Side-chain chemistry at the interface between a nanobody and FliT

A helical surface that mixes aliphatic side chains with glutamines and charged groups poses a double problem: a binder must cover the nonpolar patches without stripping water from polar neighbours it cannot pair with. The protein FliT from Andreprevotia presents such a surface, approached here with a nanobody. All structures and changes in binding are computed, and none is measured.

Target sequence: MAVPDVSIIVQAMHALAARFNEAVSRGDWQAVFDAMPQWQVLQGQLRDIDWQAMAPAQRDALAQSLRNLQTLVDGLAEHAEAWRPELAALLQGSTTSSKLQQAYR

Starting nanobody: QVQLQESGGGLVQAGGSLRLSCAASGYTVRDAFNGWYRQAPGKEREFVAAIFLDDYTDYADSVKGRFTISRDNAKNTVYLQMNSLKPEDTAVYYCAAILLSGDGGTYWGQGTQVTVSS

Predicted complex (target, then binder):
Amino acid sequence: MAVPDVSIIVQAMHALAARFNEAVSRGDWQAVFDAMPQWQVLQGQLRDIDWQAMAPAQRDALAQSLRNLQTLVDGLAEHAEAWRPELAALLQGSTTSSKLQQAYR
Amino acid sequence: QVQLQESGGGLVQAGGSLRLSCAASGYTVRDAFNGWYRQAPGKEREFVAAIFLDDYTDYADSVKGRFTISRDNAKNTVYLQMNSLKPEDTAVYYCAAILLSGDGGTYWGQGTQVTVSS
């Protein structure tokens, strides 16, 4: 089965974000930087969401999960600005926010 | 073509142990996000465990301390060691992979039944 399962991708990104929060609480920004390639690949895979093919309930549930993820990312990015501004930009990549905008345009 | 084949399921008494295997072909398990999910009758599929490319592992709260995900790169196989099994662990267990090569996609196995009797 080659069709992307967006829910498992978003769950993997939630797991990475939780891992990043824990590393930040220790001051271990290198751990976040080292795992960033995994984050970026998962972000890229979200680009293929076909919102028009989803039932309204499924679309709303995914949009809420993406909003929850974006909130977590924004918090991490605020912490990153003081230490490594380029990392904050990578965390807030346009893919998650862009997908929410596409869903409700 | 990517294939995931689960094995190791069966009937076990509460408190017992099982080891599930997920034999992967068409990709290298070291180069993917690999995970285990389960679905009980009438319930939604739920996350159980995952192992990342750098061996970081994550678990659902309901299985922490009892289940261990691991992989054997030489056999290209992902494992789920399940200890201290409870009747509520009864489900079909699926392995899954997210290939991290851009457009690599997501893949599921066929599932293996685990039944825990009291």

Residues are numbered sequentially along each chain, without an antibody numbering scheme. Each round mutates the nanobody and is compared with the working design, the best obtained so far.

The first round introduces Phe52Leu/Thr106Pro. Phe52, in CDR2, rests on the target's Ala15 and Leu16, while Thr106, in CDR3, hydrogen-bonds to the backbone of Val3 and Asp5 and lies against Asp5, Ile8 and Ile9. With both mutations, predicted binding stays about the same, and neither is kept. Leucine retains the ring's partners, and proline touches Asp5 and Ile8 without the hydrogen bonds, which suggests that those bonds are replaceable.

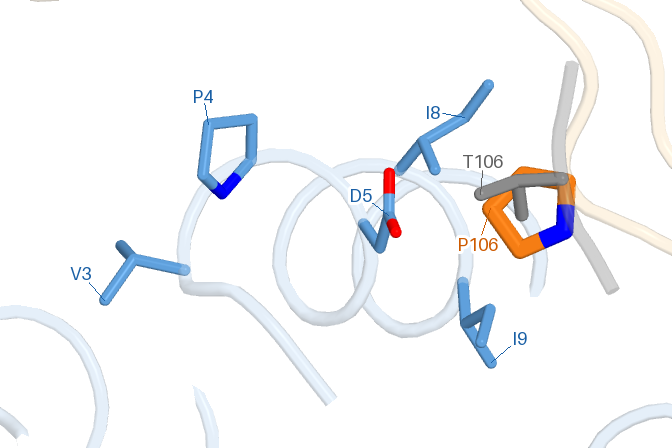
Thr106Pro beside Val3, Asp5, Ile8 and Ile9, with the old side chain gray, the new one orange and the target's residues blue. Dashes in these pictures mark polar contacts in a single prediction; the text counts only contacts that most of the models share.

Phe52Met next changes only the residue facing the target's Ala15 and Leu16. Its predicted effect is to reduce binding, and it is discarded. Methionine reaches the same partners, but the pose shifts, and the binder's Thr106 loses Ile9 and its bond to the Asp5 backbone. A long, flexible side chain may seat the nanobody less well.

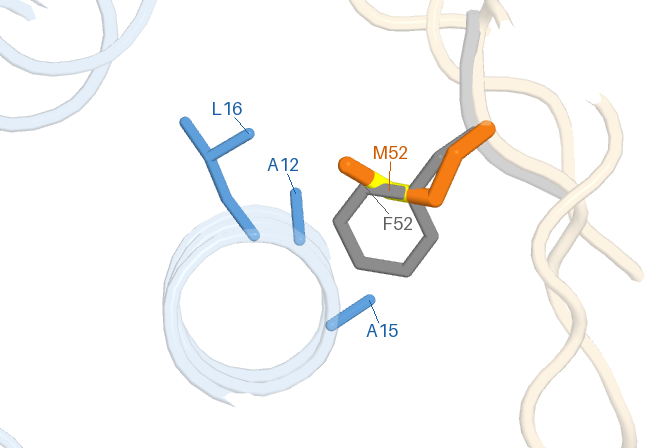
Phe52Met near the target's Ala12, Ala15 and Leu16, with the old binder laid onto the new pose.

Phe52Asn/Tyr107Met alters that position again, together with a CDR3 tyrosine that touches the target's Ala2. Predicted binding deteriorates sharply, and the pair is dropped. No reliable model of the complex emerges. An amide would be poorly suited to the nonpolar Ala15 and Leu16, although the methionine may also contribute.

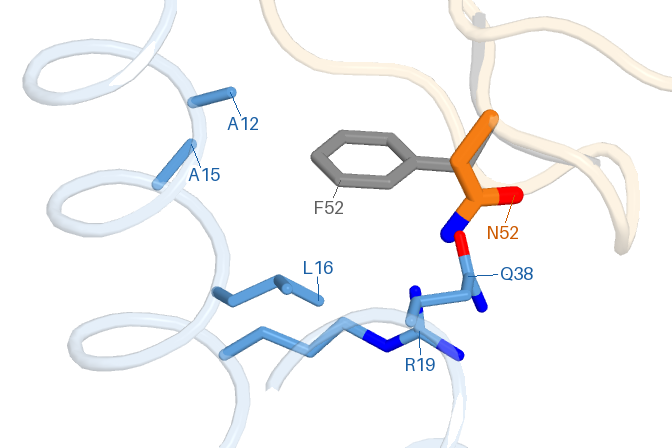
Phe52Asn laid onto the earlier design's pose, near the target's Ala12, Ala15, Leu16 and Arg19.

Tyr56Phe/Thr106Ser removes a hydroxyl from the CDR2 ring lying on the target's Arg19, and a methyl from the threonine beside Asp5, Ile8 and Ile9. If both are introduced, binding is expected to change little, so the starting design stands. Phenylalanine stays on Arg19, implying that the hydroxyl is dispensable. Serine leaves the isoleucines but hydrogen-bonds to Asp5, perhaps in compensation.

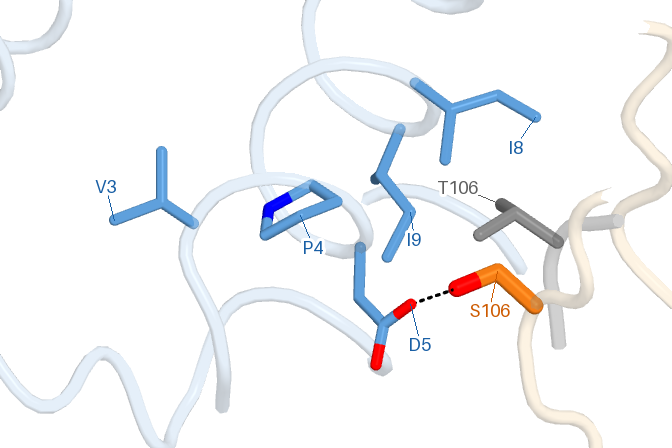
Thr106Ser beside the target's Val3, Pro4, Asp5, Ile8 and Ile9.

Leu53Pro concerns a CDR2 residue that only grazes the target's Gln38. The mutation improves predicted binding and enters the working design. Proline is equally peripheral, so its own contacts do not explain the gain. Elsewhere, the binder's Gly105 gains a backbone hydrogen bond to Gln45 and Trp108 meets Pro4, while a few other contacts lapse. By restricting the backbone, proline may hold CDR2 in a favourable shape.

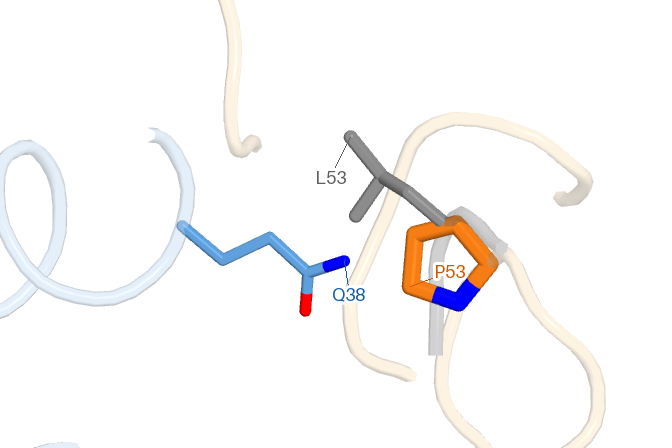
Leu53Pro and the target's Gln38.

Tyr56Ser/Leu99Ile replaces the ring on the target's Arg19 and a CDR3 leucine whose backbone bonds to Gln45. Binding deteriorates in the prediction, and neither mutation is retained. Isoleucine preserves the backbone bond, and serine adds a hydrogen bond to Arg19. An exposed bond may be poor payment for a broad aromatic face, though the branched isoleucine could also disturb CDR3, where Thr106 loses Ile9.

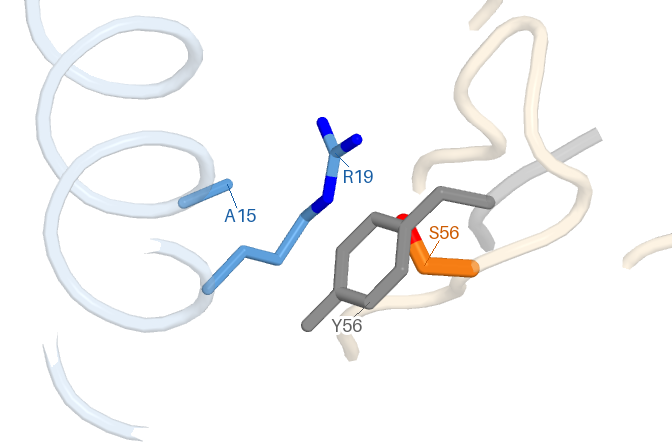
Tyr56Ser near the target's Ala15 and Arg19.

Asp54Thr/Tyr56Trp changes two binder residues that meet the target's Arg19, the aspartate through a salt bridge and the tyrosine through packing. With this pair, binding is predicted to weaken, and the working design is unchanged. Threonine merely brushes Gln38, whereas tryptophan spreads across Leu16, Arg19, Phe20 and Ala31. The wider coverage brings no net benefit, perhaps because the charge pair is lost or the larger ring fits awkwardly.

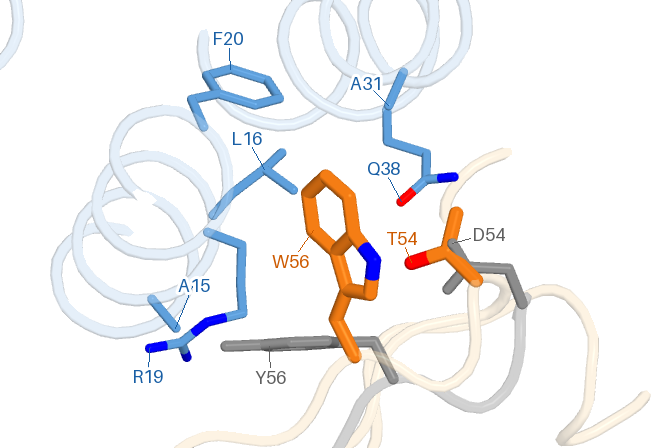
Asp54Thr and Tyr56Trp with the target's Leu16, Arg19, Phe20, Ala31 and Gln38.

Phe33Tyr/Leu100Phe modifies a CDR1 ring on the target's Ile8 and Ala12, and a CDR3 leucine against Gln38 and Leu42. The computed effect is an improvement in binding, and both mutations are carried forward. Tyr33 keeps the same partners and Phe100 adds Val41, although the binder's Gly105 loses its bond to Gln45. Either fuller nonpolar coverage or the new hydroxyl could be responsible.

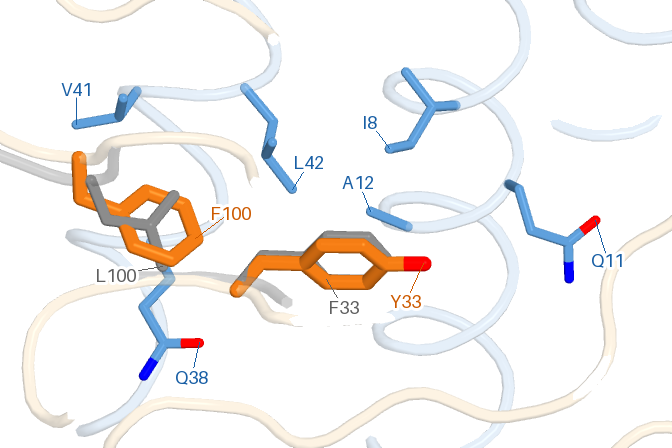
Phe33Tyr and Leu100Phe with the target's Ile8, Gln11, Ala12, Gln38, Val41 and Leu42.

Phe52Val/Thr106Pro follows, at a stage when Phe52 covers the target's Ala12, Ala15 and Leu16, and Thr106 lies on Ile8 and Ile9. Predicted binding improves, and both join the working design. Valine touches only Leu16, and proline rests on Asp5 and Ile8. The binder's Tyr33 now reaches Gln11, Tyr56 reaches Ala18, and the Pro53 backbone bonds to Arg19 as the Asp54 salt bridge disappears. A compact valine may let CDR2 settle against the helix while proline stiffens CDR3, but their shares cannot be separated.

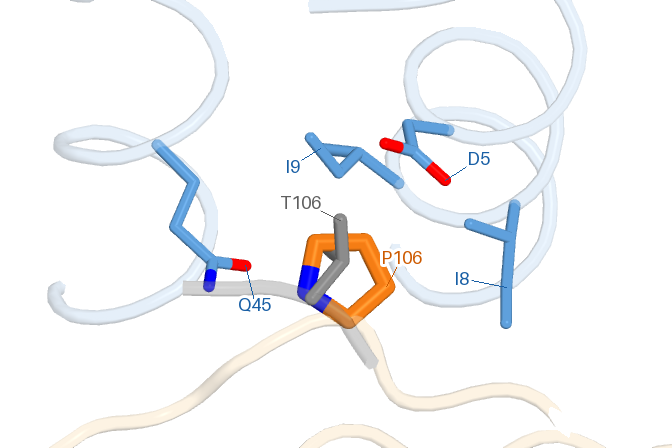
Thr106Pro near the target's Asp5, Ile8, Ile9 and Gln45.

Phe100Leu reverts a ring that by now contacts the target's Leu16, Gln38, Val41 and Leu42. If leucine returns, modelled binding stays about the same, and phenylalanine is left in place. Leucine holds only Gln38 and Leu42, which apparently suffices. This hints that Tyr33 mattered more in the earlier pair, although the surrounding design has since changed.

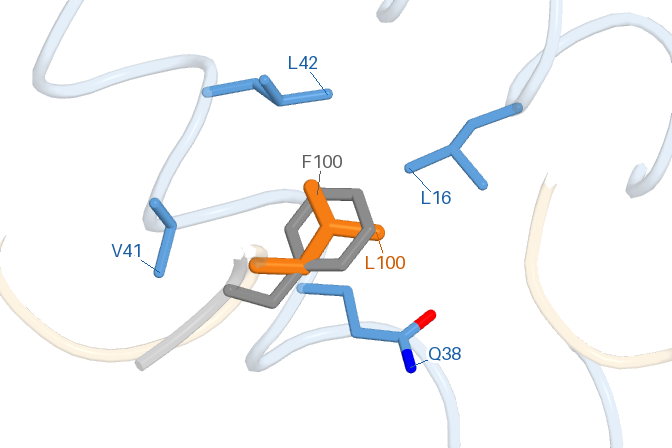
Phe100Leu with the target's Leu16, Gln38, Val41 and Leu42.

Leu99Asn/Gly105Ser alters two CDR3 residues: a leucine that scarcely reaches the target's Val41, and a glycine whose backbone again bonds to Gln45. The variant does essentially nothing to predicted binding and is set aside. Asparagine finds no stable partner and serine only skims Gln45, but the backbone of the binder's Asp103 takes over the bond. The loop seems able to satisfy this glutamine in more than one way.

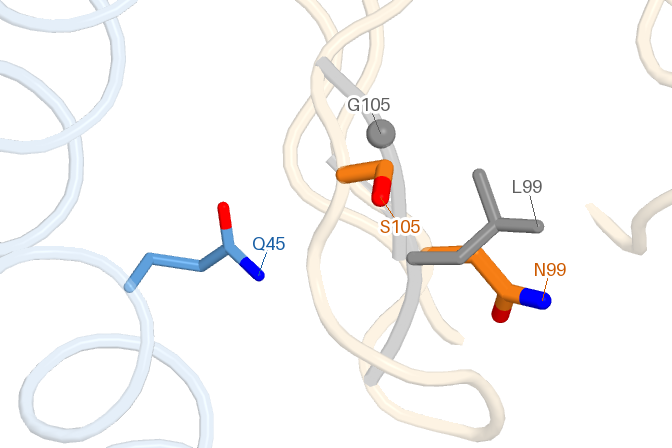
Leu99Asn and Gly105Ser, shown with the target's Gln45.

Tyr33Trp/Pro53Leu enlarges the ring on the target's Ile8, Gln11 and Ala12, and removes the proline whose backbone bonds to Arg19. Predicted binding deteriorates greatly, and both are rejected. Tryptophan keeps the tyrosine's partners, but leucine loses the bond and only brushes Leu16, Arg19 and Gln38. The result agrees with the earlier benefit of Pro53, though the bulk of tryptophan may add to the cost.

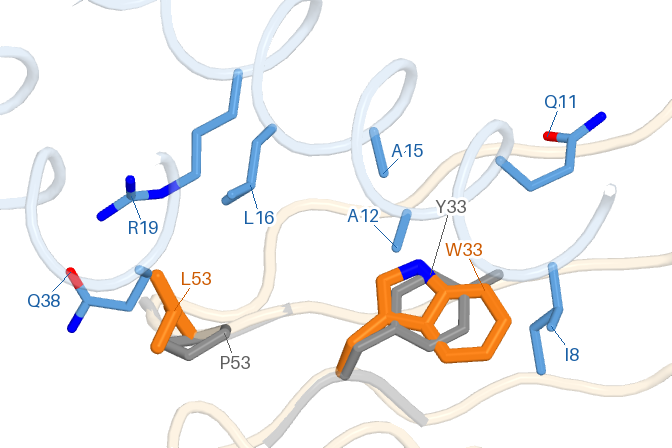
Tyr33Trp and Pro53Leu with the target's Ile8, Gln11, Ala12, Leu16, Arg19 and Gln38.

Asp58Tyr/Ile98Pro replaces a CDR2 aspartate hydrogen-bonded to the target's Gln11 and a CDR3 isoleucine set against Ile8, Ile9 and Leu42. With these mutations, binding is expected to weaken severely, and neither is kept. The nanobody can no longer be placed with confidence. Proline could both disrupt the nonpolar cluster and distort the base of CDR3, while tyrosine could crowd the helix.

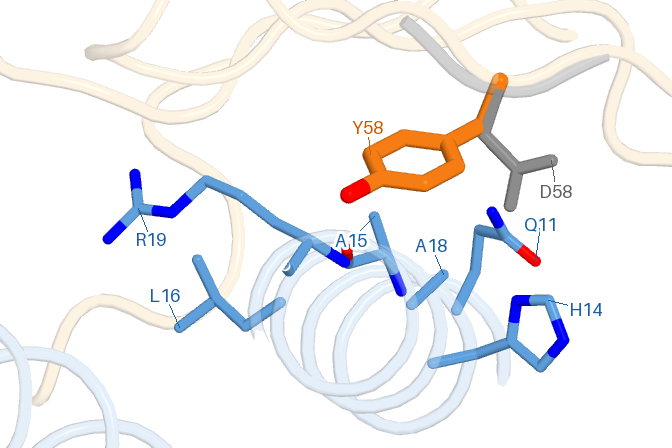
Asp58Tyr laid onto the earlier design's pose, near the target's Gln11, His14, Ala15 and Ala18.

Asp58Thr changes only the aspartate bonded to the target's Gln11. Its predicted effect on binding is negligible, and Asp58 stays. Threonine gives up the hydrogen bond and leans on Ala15 instead. Neither the charge nor the bond appears essential, which points toward Ile98Pro in the preceding loss without clearing the much larger tyrosine.

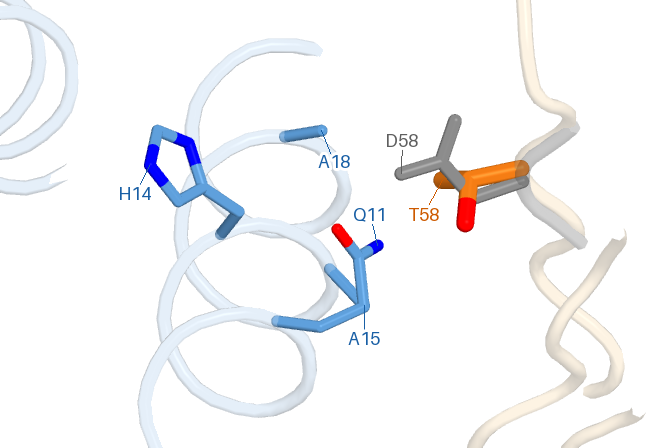
Asp58Thr near the target's Gln11, His14, Ala15 and Ala18.

Tyr33Phe/Pro106Ser takes the hydroxyl from the ring on the target's Ile8, Gln11 and Ala12, and replaces the proline on Asp5 and Ile8. Computed binding falls steeply, and the pair is discarded. Phenylalanine keeps the same partners, serine bonds to Asp5 but leaves Ile8, and the binder's Gly105 loses Gln45, while the Asp54 salt bridge to Arg19 returns. Serine was tolerated in the starting design, so either the hydroxyl of Tyr33 matters or the loop now depends on proline; the contacts do not settle which.

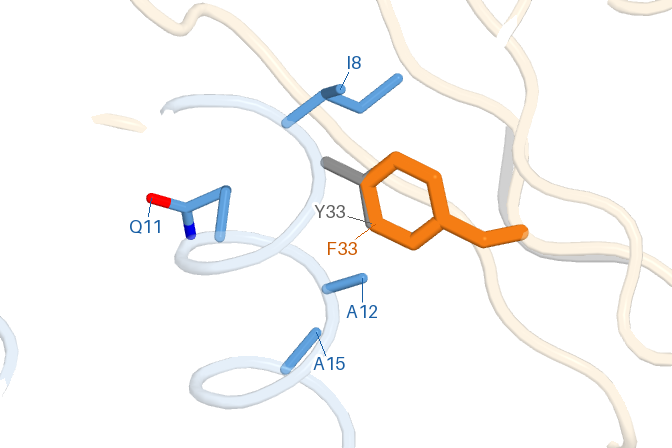
Tyr33Phe with the target's Ile8, Gln11, Ala12 and Ala15.

Tyr33Pro/Gly105Thr removes that aromatic ring altogether, along with the glycine bonded to the target's Gln45. If both are introduced, predicted binding weakens greatly, so the working design stands. Proline reaches only Ala12, and threonine hardly meets Gln45. The binder's Trp108 also loses Ile8 and Phe100 loses Leu16, while Tyr37 makes new backbone contacts at Ser7 and Ile8. The ring probably helps to anchor the interface, although branching at position 105 could also strain CDR3.

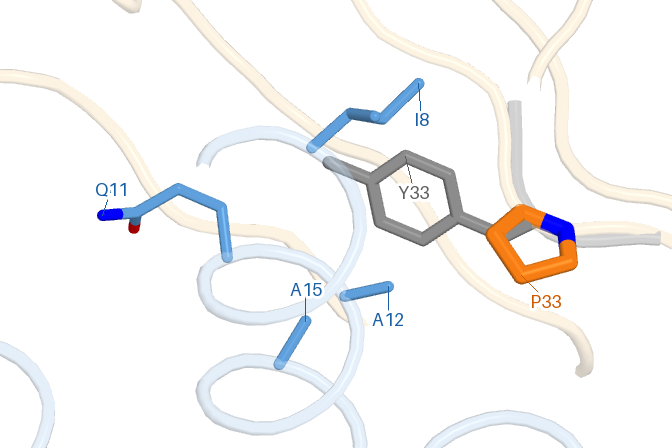
Tyr33Pro with the target's Ile8, Gln11, Ala12 and Ala15.

Tyr56Arg/Pro106Asp places charges where tyrosine lies across the target's Ala18, Arg19 and Glu22, and where proline meets Asp5 and Ile8. The predicted effect is a large reduction in binding, and both are dropped. No trustworthy pose is obtained. Each charge would sit near a like one, arginine by Arg19 and aspartate by Asp5, so repulsion and lost packing are plausible causes.

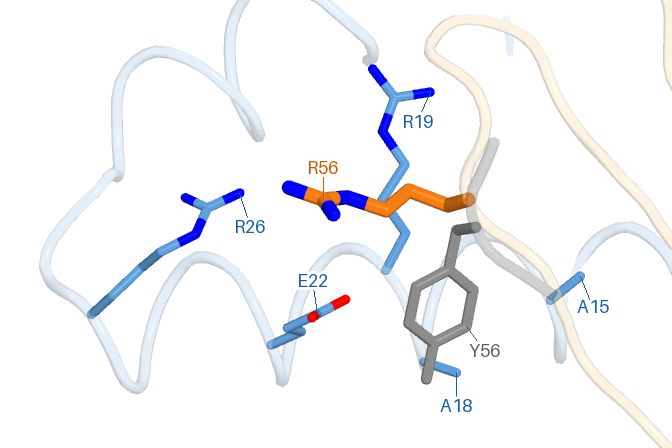
Tyr56Arg laid onto the earlier design's pose, near the target's Ala18, Arg19, Glu22 and Arg26.

Tyr56Phe/Phe100Leu trims the residue on the target's Ala18, Arg19 and Glu22, and the one on Leu16, Gln38, Val41 and Leu42. Predicted binding persists essentially unchanged, and neither is adopted. Phe56 keeps all the tyrosine's partners, and Leu100 again holds Gln38 and Leu42. As before, the hydroxyl at position 56 and the ring at position 100 appear optional.

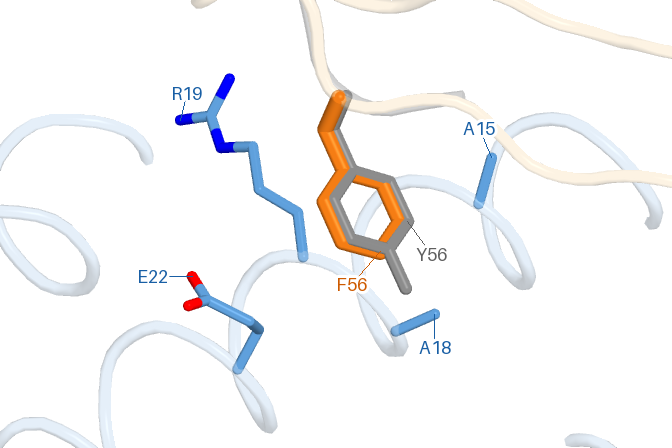
Tyr56Phe with the target's Ala15, Ala18, Arg19 and Glu22.

Pro53Gln/Ala96Val replaces the proline bonded through its backbone to the target's Arg19, and an alanine at the base of CDR3 that lies just within reach of Ile8. With this pair, binding is predicted to weaken greatly, and it is rejected. Glutamine keeps the backbone bond and adds one to Gln38, valine packs against Ile8, and the Asp54 salt bridge re-forms. However, the binder's Ile98 loses Leu42, Phe100 loses Val41 and Trp108 loses Pro4. Valine may wedge the surfaces apart, or CDR2 may miss the rigidity of proline.

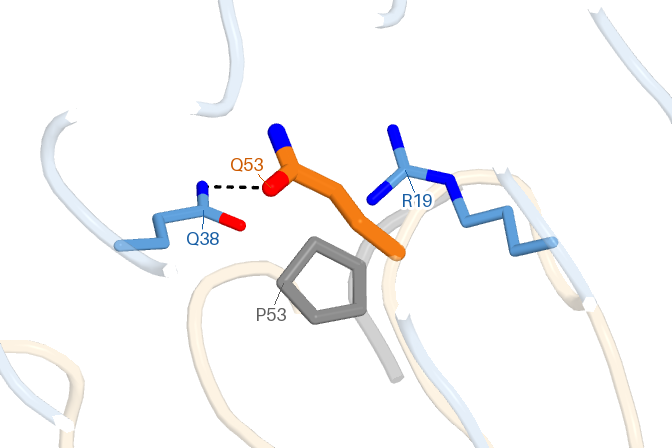
Pro53Gln with the target's Arg19 and Gln38.

The best design overall is therefore the one reached in the ninth round, carrying Phe33Tyr/Phe52Val/Leu53Pro/Leu100Phe/Thr106Pro. It is predicted to bind far better than the starting nanobody, with a confidently modelled interface.

Final nanobody: QVQLQESGGGLVQAGGSLRLSCAASGYTVRDAYNGWYRQAPGKEREFVAAIVPDDYTDYADSVKGRFTISRDNAKNTVYLQMNSLKPEDTAVYYCAAILFSGDGGPYWGQGTQVTVSS

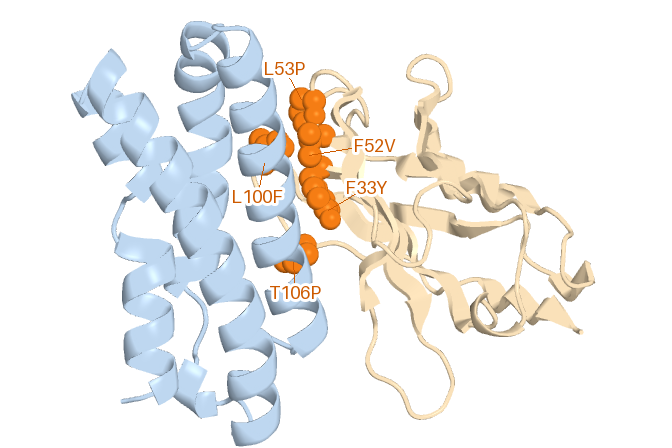
The whole final complex, with the target pale blue, the binder pale orange and the side chains that differ from the start as orange spheres.

The predictions favour a binder that closely covers the target's nonpolar helical surface. The target's Ile8 is central, surrounded by the binder's Tyr33, Ile98, Pro106 and the framework residues Tyr37 and Trp108. Ile98 also spans Ile9 and Leu42, and position 100 covers Leu42 about equally well with leucine or phenylalanine. Tyrosine is the best-supported choice at position 33, a compact valine suits position 52 against Leu16, and either tyrosine or phenylalanine serves at position 56 along Arg19. Proline at position 53 has the clearest individual support, while proline at position 106 gains only in combination. Polar contacts seem more negotiable, since the bonds from Asp58 to Gln11 and from Gly105 to Gln45 can be exchanged for other contacts, and the best design lacks the salt bridge to Arg19.

The predictions disfavour methionine at position 52. With the caution that the evidence comes from paired mutations, they also argue against a polar residue there, replacing Tyr33, Pro53 or Ile98, enlarging Ala96, greatly changing the size of residue 56, and placing like charges beside the target's Asp5 or Arg19. On this surface, additional hydrogen bonds do not appear to compensate for disturbed nonpolar packing.